Side-chain swaps in a nanobody directed at an archaeal RNA-binding protein

A surface that mixes charged side chains with patches of hydrocarbon poses a double problem: a binder must cover the nonpolar parts without stranding a charge or facing it with a like one. The target here was such a surface, on an RNA-binding protein from a Candidatus Bathyarchaeota archaeon. All structures and binding outcomes below were computed, and none was measured.

Target sequence: MRKTDRKSRGDLPTVRIGKRGITPSLIKEILKNLKKTGIVKVRILKTGFKDHTAEEIAMNIAEATDSNVTKMIGHTFTLRKAKR

Starting nanobody: QVQLQESGGGLVQAGGSLRLSCAASGRTGGILRMGWYRQAPGKERELVATINIVGETRYADSVRGRFTIARDNAKNTVYLQMNSLNPEDTAVYYCNAWPIAGPGILIESYWGQGTQVTVSS

Predicted structure:
């Protein structure tokens, strides 16, 4: 299937990781967006790192949600639903 | 904290069927994703099928249409129905689970000890 998404990247749903870190509600919100649109942007707020790098957090969430990190810029990463 | 117990493996003729089960105990308030992986001698472990907490499934191309993954949330159990088995399906099958809840900073997954499936020609 061709991936010519009609929406601009600025319209992507964005989920934020704050001082509570990686929580069940955060993961459920990520899964909801992945189910709905296949893609979700995640922003790590300063308080959300908790001694981990943005890459560590992104890879951990991607593996747990069966998704792929397709973009990483600063404190923001994009997850795309796994194709298979 | 979470323990996985596989069952249902064994020896079966080509064309036959098996149903694998994996029961999770130790509980953490739910399991985000469960799945089956397999490893044949001399090969890397590969995904067979996975199912997440909202019921979405994914299958390896080699098993699509022949295998079905399902979960029973009340029993914290996942099943793999394996139909039309062929000798290339021979492997140790491992259950994997990602719990939702945890006090840790990063989410951890858990593996079962594996169950042997052998398909004779």
């Amino acid at each position: 299937m061709r991936k010519t998404d009609r929406k601009s990247r600025g319209d992507l749903p964005t989920v934020r990781i704050g001082k509570r870190g990686i929580t069940p509600s955060l993961i459920k919100e990520i899964l909801k967006n992945l189910k709905k649109t296949g893609i979700v942007k995640v922003r790590i707020l300063k308080t959300g790192f908790k001694d981990h790098t943005a890459e560590e957090i992104a890879m951990n969430i991607a593996e747990a949600t069966d998704s792929n990190v397709t973009k990483m810029i600063g404190h923001t990463f994009t997850l795309r639903k796994a194709k298979r | 904290q979470v323990q996985l117990q596989e069952s249902g493996g064994g020896l079966v003729q080509a064309g036959g069927s098996l149903r694998l089960s994996c029961a999770a105990s130790g509980r953490t308030g739910g399991i985000l994703r469960m799945g089956w992986y397999r490893q044949a001698p001399g090969k890397e472990r590969e995904l067979v099928a996975t199912i997440n907490i909202v019921g979405e499934t994914r299958y390896a191309d080699s098993v699509r249409g022949r295998f079905t993954i399902a979960r029973d949330n009340a029993k914290n159990t996942v099943y793999l129905q394996m139909n039309s088995l062929n000798p290339e399906d021979t492997a140790v099958y491992y259950c994997n689970a990602w719990p939702i809840a945890g006090p840790g900073i990063l989410i951890e997954s858990y593996w079962g000890q594996g169950t042997q499936v052998t398909v004779s020609s």

Residues are numbered sequentially along each chain, without an antibody numbering scheme. Every swap was made in the nanobody, on the current lead, which at first was the starting design.

Trial 1 introduced L32E+R58K+L106I, and predicted affinity fell steeply. In the lead, CDR1 residue L32 lay against target I27, CDR2 residue R58 formed a salt bridge with target D66, and CDR3 residue L106 touched target H52, I57 and N60. The variant could not be placed reliably. A carboxylate facing I27 may have been costly, but the swaps were not separated.

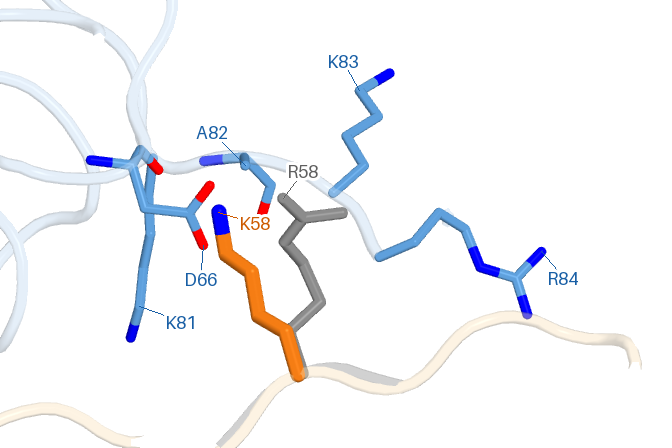
R58K overlaid on the lead's pose near target D66, A82 and R84, with the old side chain gray, the new one orange and target residues blue. Only one of the repeated predictions is pictured each time, with dashes for its possible hydrogen bonds; the text goes by what most predictions agree on, which may be fewer bonds.

Trial 2 made E56Y in CDR2, which severely impaired modelled binding. The glutamate had rested against target K35 and paired with target K81, whereas the tyrosine variant had no dependable pose. A neutral ring cannot form that salt bridge, so lost charge pairing, added bulk or both were the likely cause.

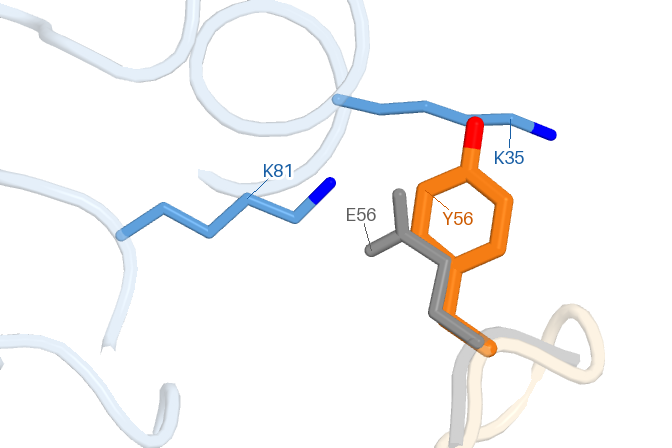
E56Y overlaid on the lead's pose, with target K35 and K81.

In trial 3, the predicted outcome of L32I was an improvement. The isoleucine kept the contact with target I27 and also reached A64, suggesting that branching nearer the backbone fitted this nonpolar patch better. Elsewhere, binder V54 gained target L31 and binder I100 gained T23, although binder R33 and R58 lost some packing. This variant became the current lead.

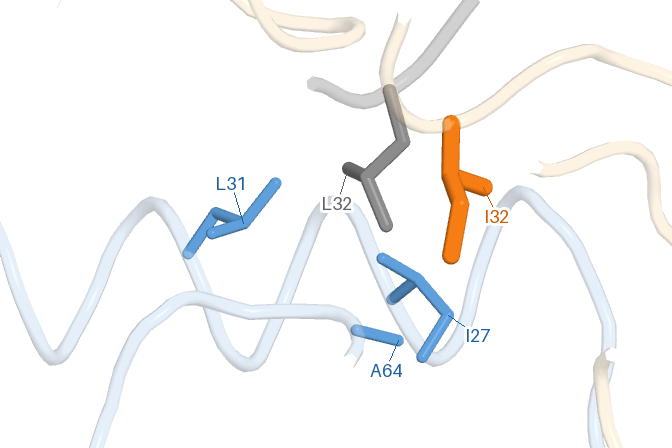
L32I with target I27, L31 and A64.

Trial 4 evaluated I53R+I100T+P103L, and the result was predicted to bind far more loosely. CDR2 residue I53 had lain against target K28, while in CDR3, I100 covered target T23 and P24 and P103 grazed R20. The nanobody now sat differently, with R53 paired to target E63, T100 hydrogen-bonded to N60 and L103 making no lasting contact. The new polar bonds apparently did not make up for the original fit.

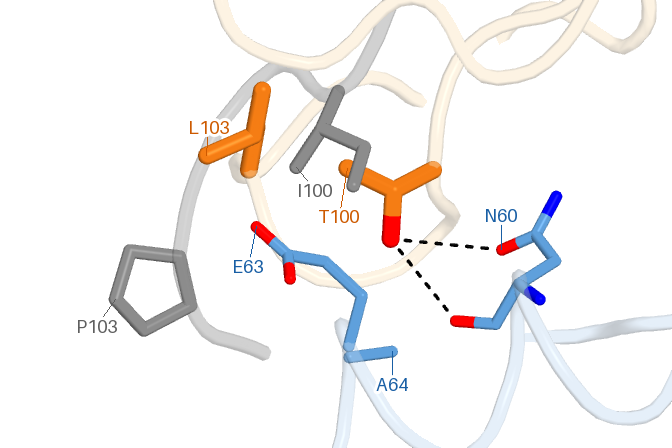
I100T and P103L with target N60, E63 and A64, the old binder overlaid on the new pose.

As for R33H+N52R in trial 5, the nanobody ended up with much weaker predicted binding. CDR1 residue R33 had donated a hydrogen bond to the backbone of target E63, and CDR2 residue N52 had touched target L31. No trustworthy complex emerged. Histidine may have been too short for that bond, or arginine too large and charged beside L31.

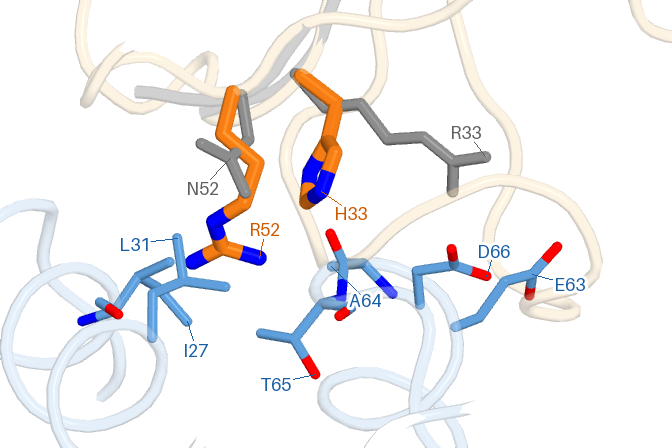
R33H and N52R overlaid on the lead's pose, with target L31, E63 and D66.

Relative to the current lead, V54G in trial 6 made the nanobody a poorer binder in the model. The CDR2 valine had leaned on target K28 and L31, but glycine only brushed L31. Removing the side chain probably uncovered this part of the helix and may also have loosened the loop.

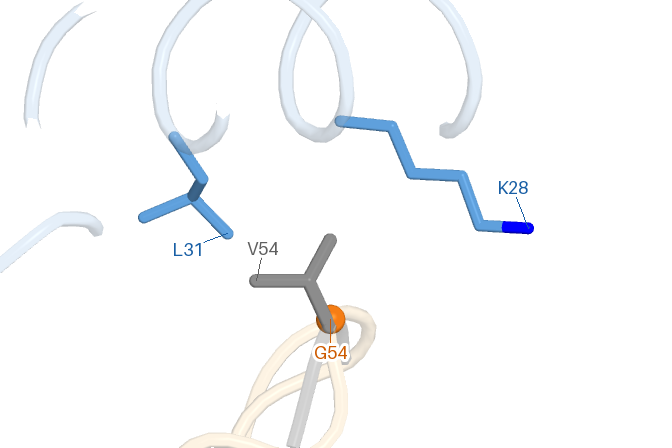
V54G with target K28 and L31.

With I53D+I107F in trial 7, expected affinity dropped sharply. Binder I53 had contacted target K28, and CDR3 residue I107 had nestled against target I22, I27 and N60, with a backbone hydrogen bond to N60. The variant found no reliable position. Aspartate might seem a natural partner for K28, but a lysine also offers a hydrocarbon stem, which isoleucine may have been using. Either swap could have been responsible.

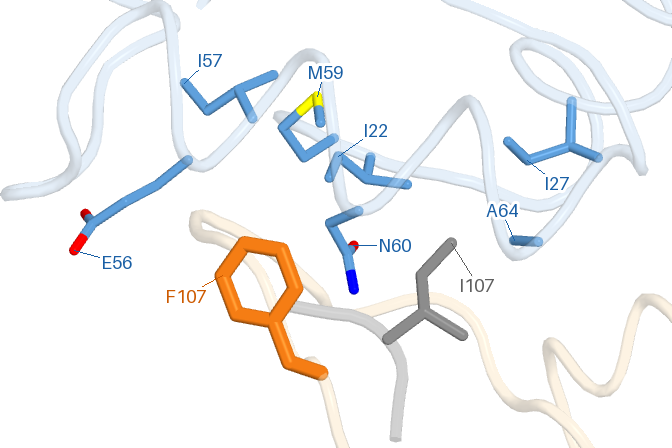
I107F overlaid on the lead's pose, with target I22, I27 and N60.

When introduced in trial 8, R33K+P103A improved predicted binding. Lysine preserved the hydrogen bond to the target's E63 backbone, touched A64 and D66, and formed a salt bridge with D66. Alanine at 103 gave up the proline's faint contact with target R20. The added charge pair was the more visible explanation, although a change in CDR3 flexibility could have contributed. Both swaps were carried forward.

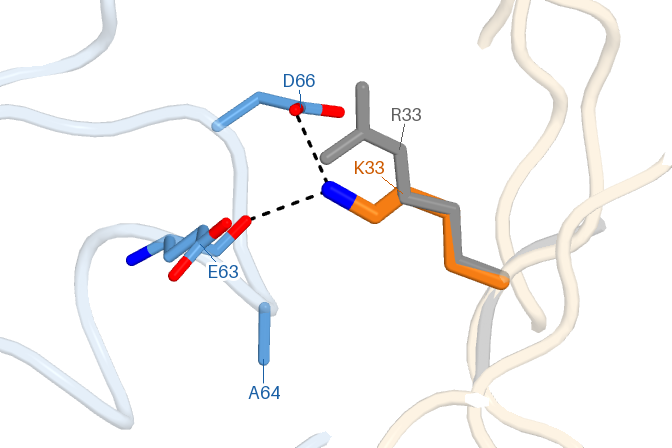
R33K with target E63, A64 and D66.

The computed outcome of I100M in trial 9 was a loss of binding. In this lead, isoleucine spanned target I22, T23 and P24, of which methionine retained only P24. Binder N52, I53 and V54 also lost contacts with target K28 or L31, despite new hydrogen bonds elsewhere to target D66 and R20. A compact, branched side chain seemed to suit the spot better than a long, flexible one.

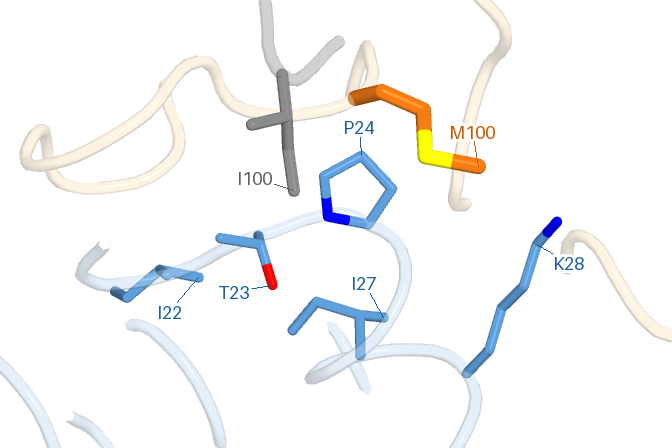
I100M with target I22, T23 and P24.

Trial 10 tested K33D+I107T, giving a far looser binder by prediction. No dependable pose remained for comparison. The first swap replaced the lysine paired to target D66 with a like charge, and the second put a smaller, polar group where isoleucine had met target I22 and I27. Both were plausible liabilities, and their shares remained unknown.

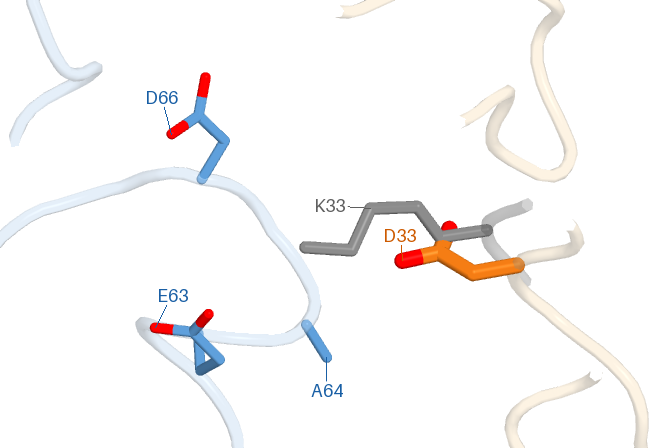
K33D with target E63, A64 and D66.

In trial 11, I32L+I105V left the nanobody binding much worse in the model. Leucine at 32 kept target I27 but lost A64, mirroring trial 3. CDR3 residue I105 had contacted target G21, K50 and H52, whereas valine only skimmed I22 and H52. Binder I100 also slipped off target I22. Both swaps conserved nonpolar character, which suggested that shape and reach mattered too.

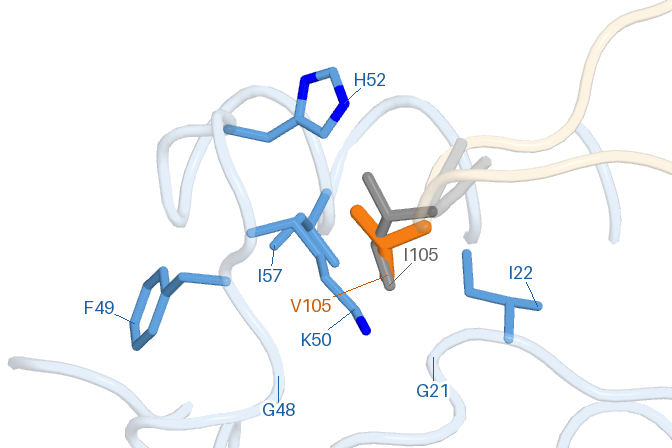
I105V with target G21, I22, K50 and H52.

Relative to the current lead, L106W in trial 12 gave an about equivalent predicted binder. Tryptophan kept target H52 and N60 and exchanged I57 for target E56. Binder G104 gained a backbone hydrogen bond to target I22, while binder K33 lost some packing against D66. The position appeared to have room for a large ring without any net benefit, and the swap was not kept.

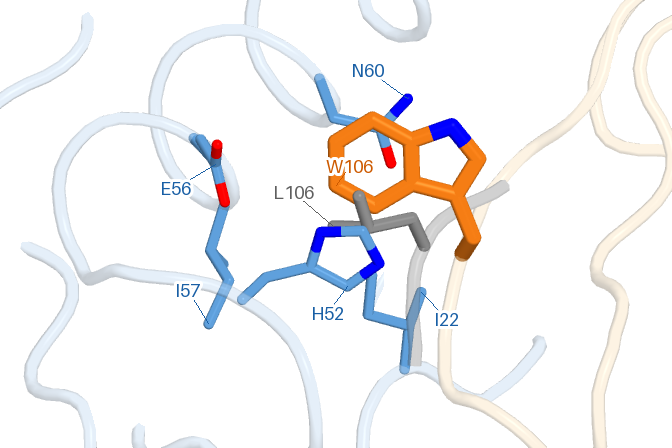
L106W with target H52, E56, I57 and N60.

With K33R+I107F in trial 13, predicted affinity decreased greatly. Arginine retained the bond to the target's E63 backbone and the D66 salt bridge but lost the packing against A64 and D66. Phenylalanine kept the isoleucine's partners and added target I61 and A64. These contacts did not explain so large a loss. I107F had also featured in trial 7, which cast suspicion on the ring, but it was never tested alone.

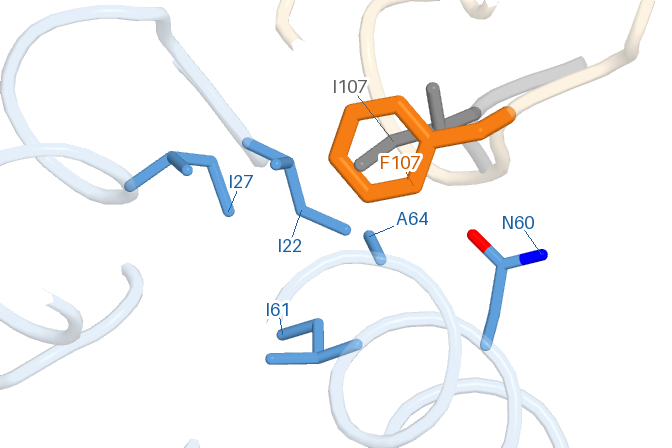
I107F with target I22, I27, N60, I61 and A64.

Trial 14 introduced G30I+Y59F+L106F, which strengthened modelled binding. In CDR1, isoleucine settled against target P24, which glycine had hardly reached. CDR2 residue 59 only grazed target R84, before and after. F106 held target H52 and N60 but released I57, while binder G104 gained a backbone hydrogen bond to target I22 and binder I105 met F49. Added nonpolar cover and a reseated CDR3 may both have helped, though no swap could be credited alone. All three entered the current lead.

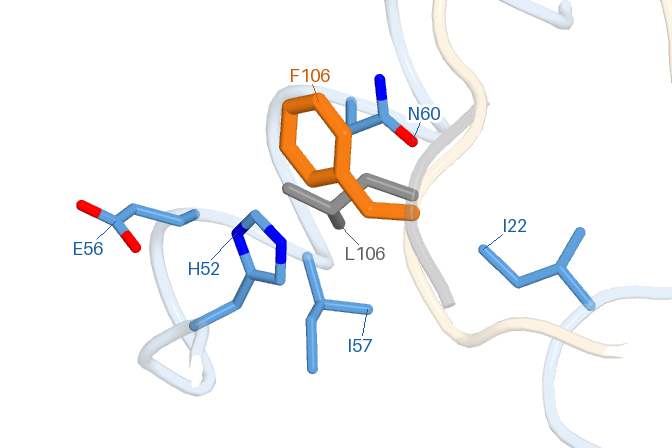
L106F with target H52, I57 and N60.

In trial 15, the predicted outcome of F59Y+W98D was weaker binding. The restored tyrosine made no persistent contact, and framework residue R64 lost a hydrogen bond to the backbone of target R84. CDR3 residue W98 had covered target E63 and A64, whereas aspartate brought a negative charge close to E63. Repulsion and lost packing at 98 were the likelier causes.

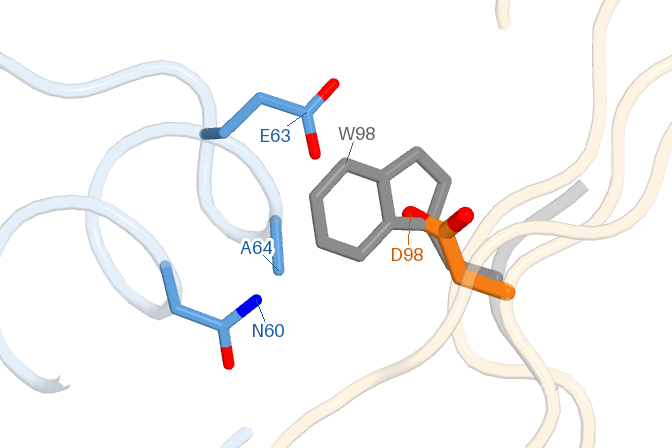
W98D with target N60, E63 and A64.

Trial 16 evaluated I100A+F106L, and the result was a looser binder by computation. Alanine kept target P24 but lost T23. Leucine regained target I57, yet the backbone bond from binder G104 to target I22 and the contact of binder I105 with F49 disappeared. That bond had appeared with both W106 and F106, hinting that a ring helped position the loop, although the smaller residue at 100 could also explain the loss.

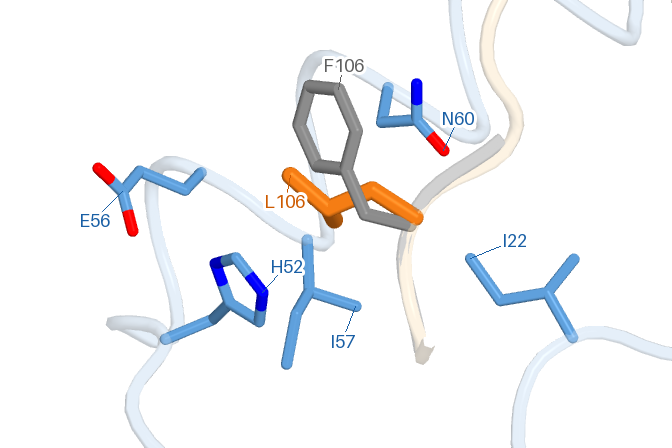
F106L with target I22, H52, I57 and N60.

The best design overall was that of trial 14, carrying G30I+L32I+R33K+Y59F+P103A+L106F. It was predicted to bind far better than the starting nanobody, and its interface was modelled with confidence.

Final nanobody: QVQLQESGGGLVQAGGSLRLSCAASGRTGIIIKMGWYRQAPGKERELVATINIVGETRFADSVRGRFTIARDNAKNTVYLQMNSLNPEDTAVYYCNAWPIAGAGIFIESYWGQGTQVTVSS

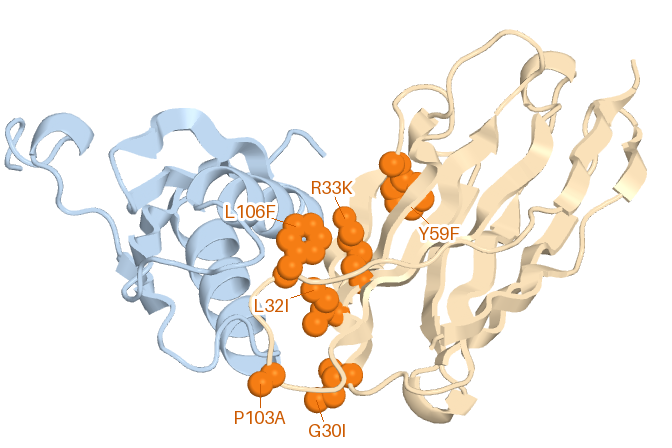
The final complex, with the target pale blue, the binder pale orange and side chains that differ from the start shown as orange spheres.

The predictions favored branched nonpolar side chains over the target surface running from I22 to L31. Single swaps supported isoleucine at binder positions 32 and 100 and valine over glycine at 54. Combined swaps gave less direct support for isoleucine at 30, 53, 105 and 107, tryptophan at 98 over target E63 and A64, and phenylalanine at 106 beside target H52 and N60. Around this core, the models favored complementary charges: binder K33 and R58 toward target D66, and glutamate at binder 56, which began paired with target K81. The changes to avoid, by the same predictions, were methionine at 100, glycine at 54 and tyrosine at 56. Acidic residues facing target E63 or D66, polar or shortened replacements for the isoleucines, and a ring at 107 also looked unfavorable, though each was seen only alongside other swaps.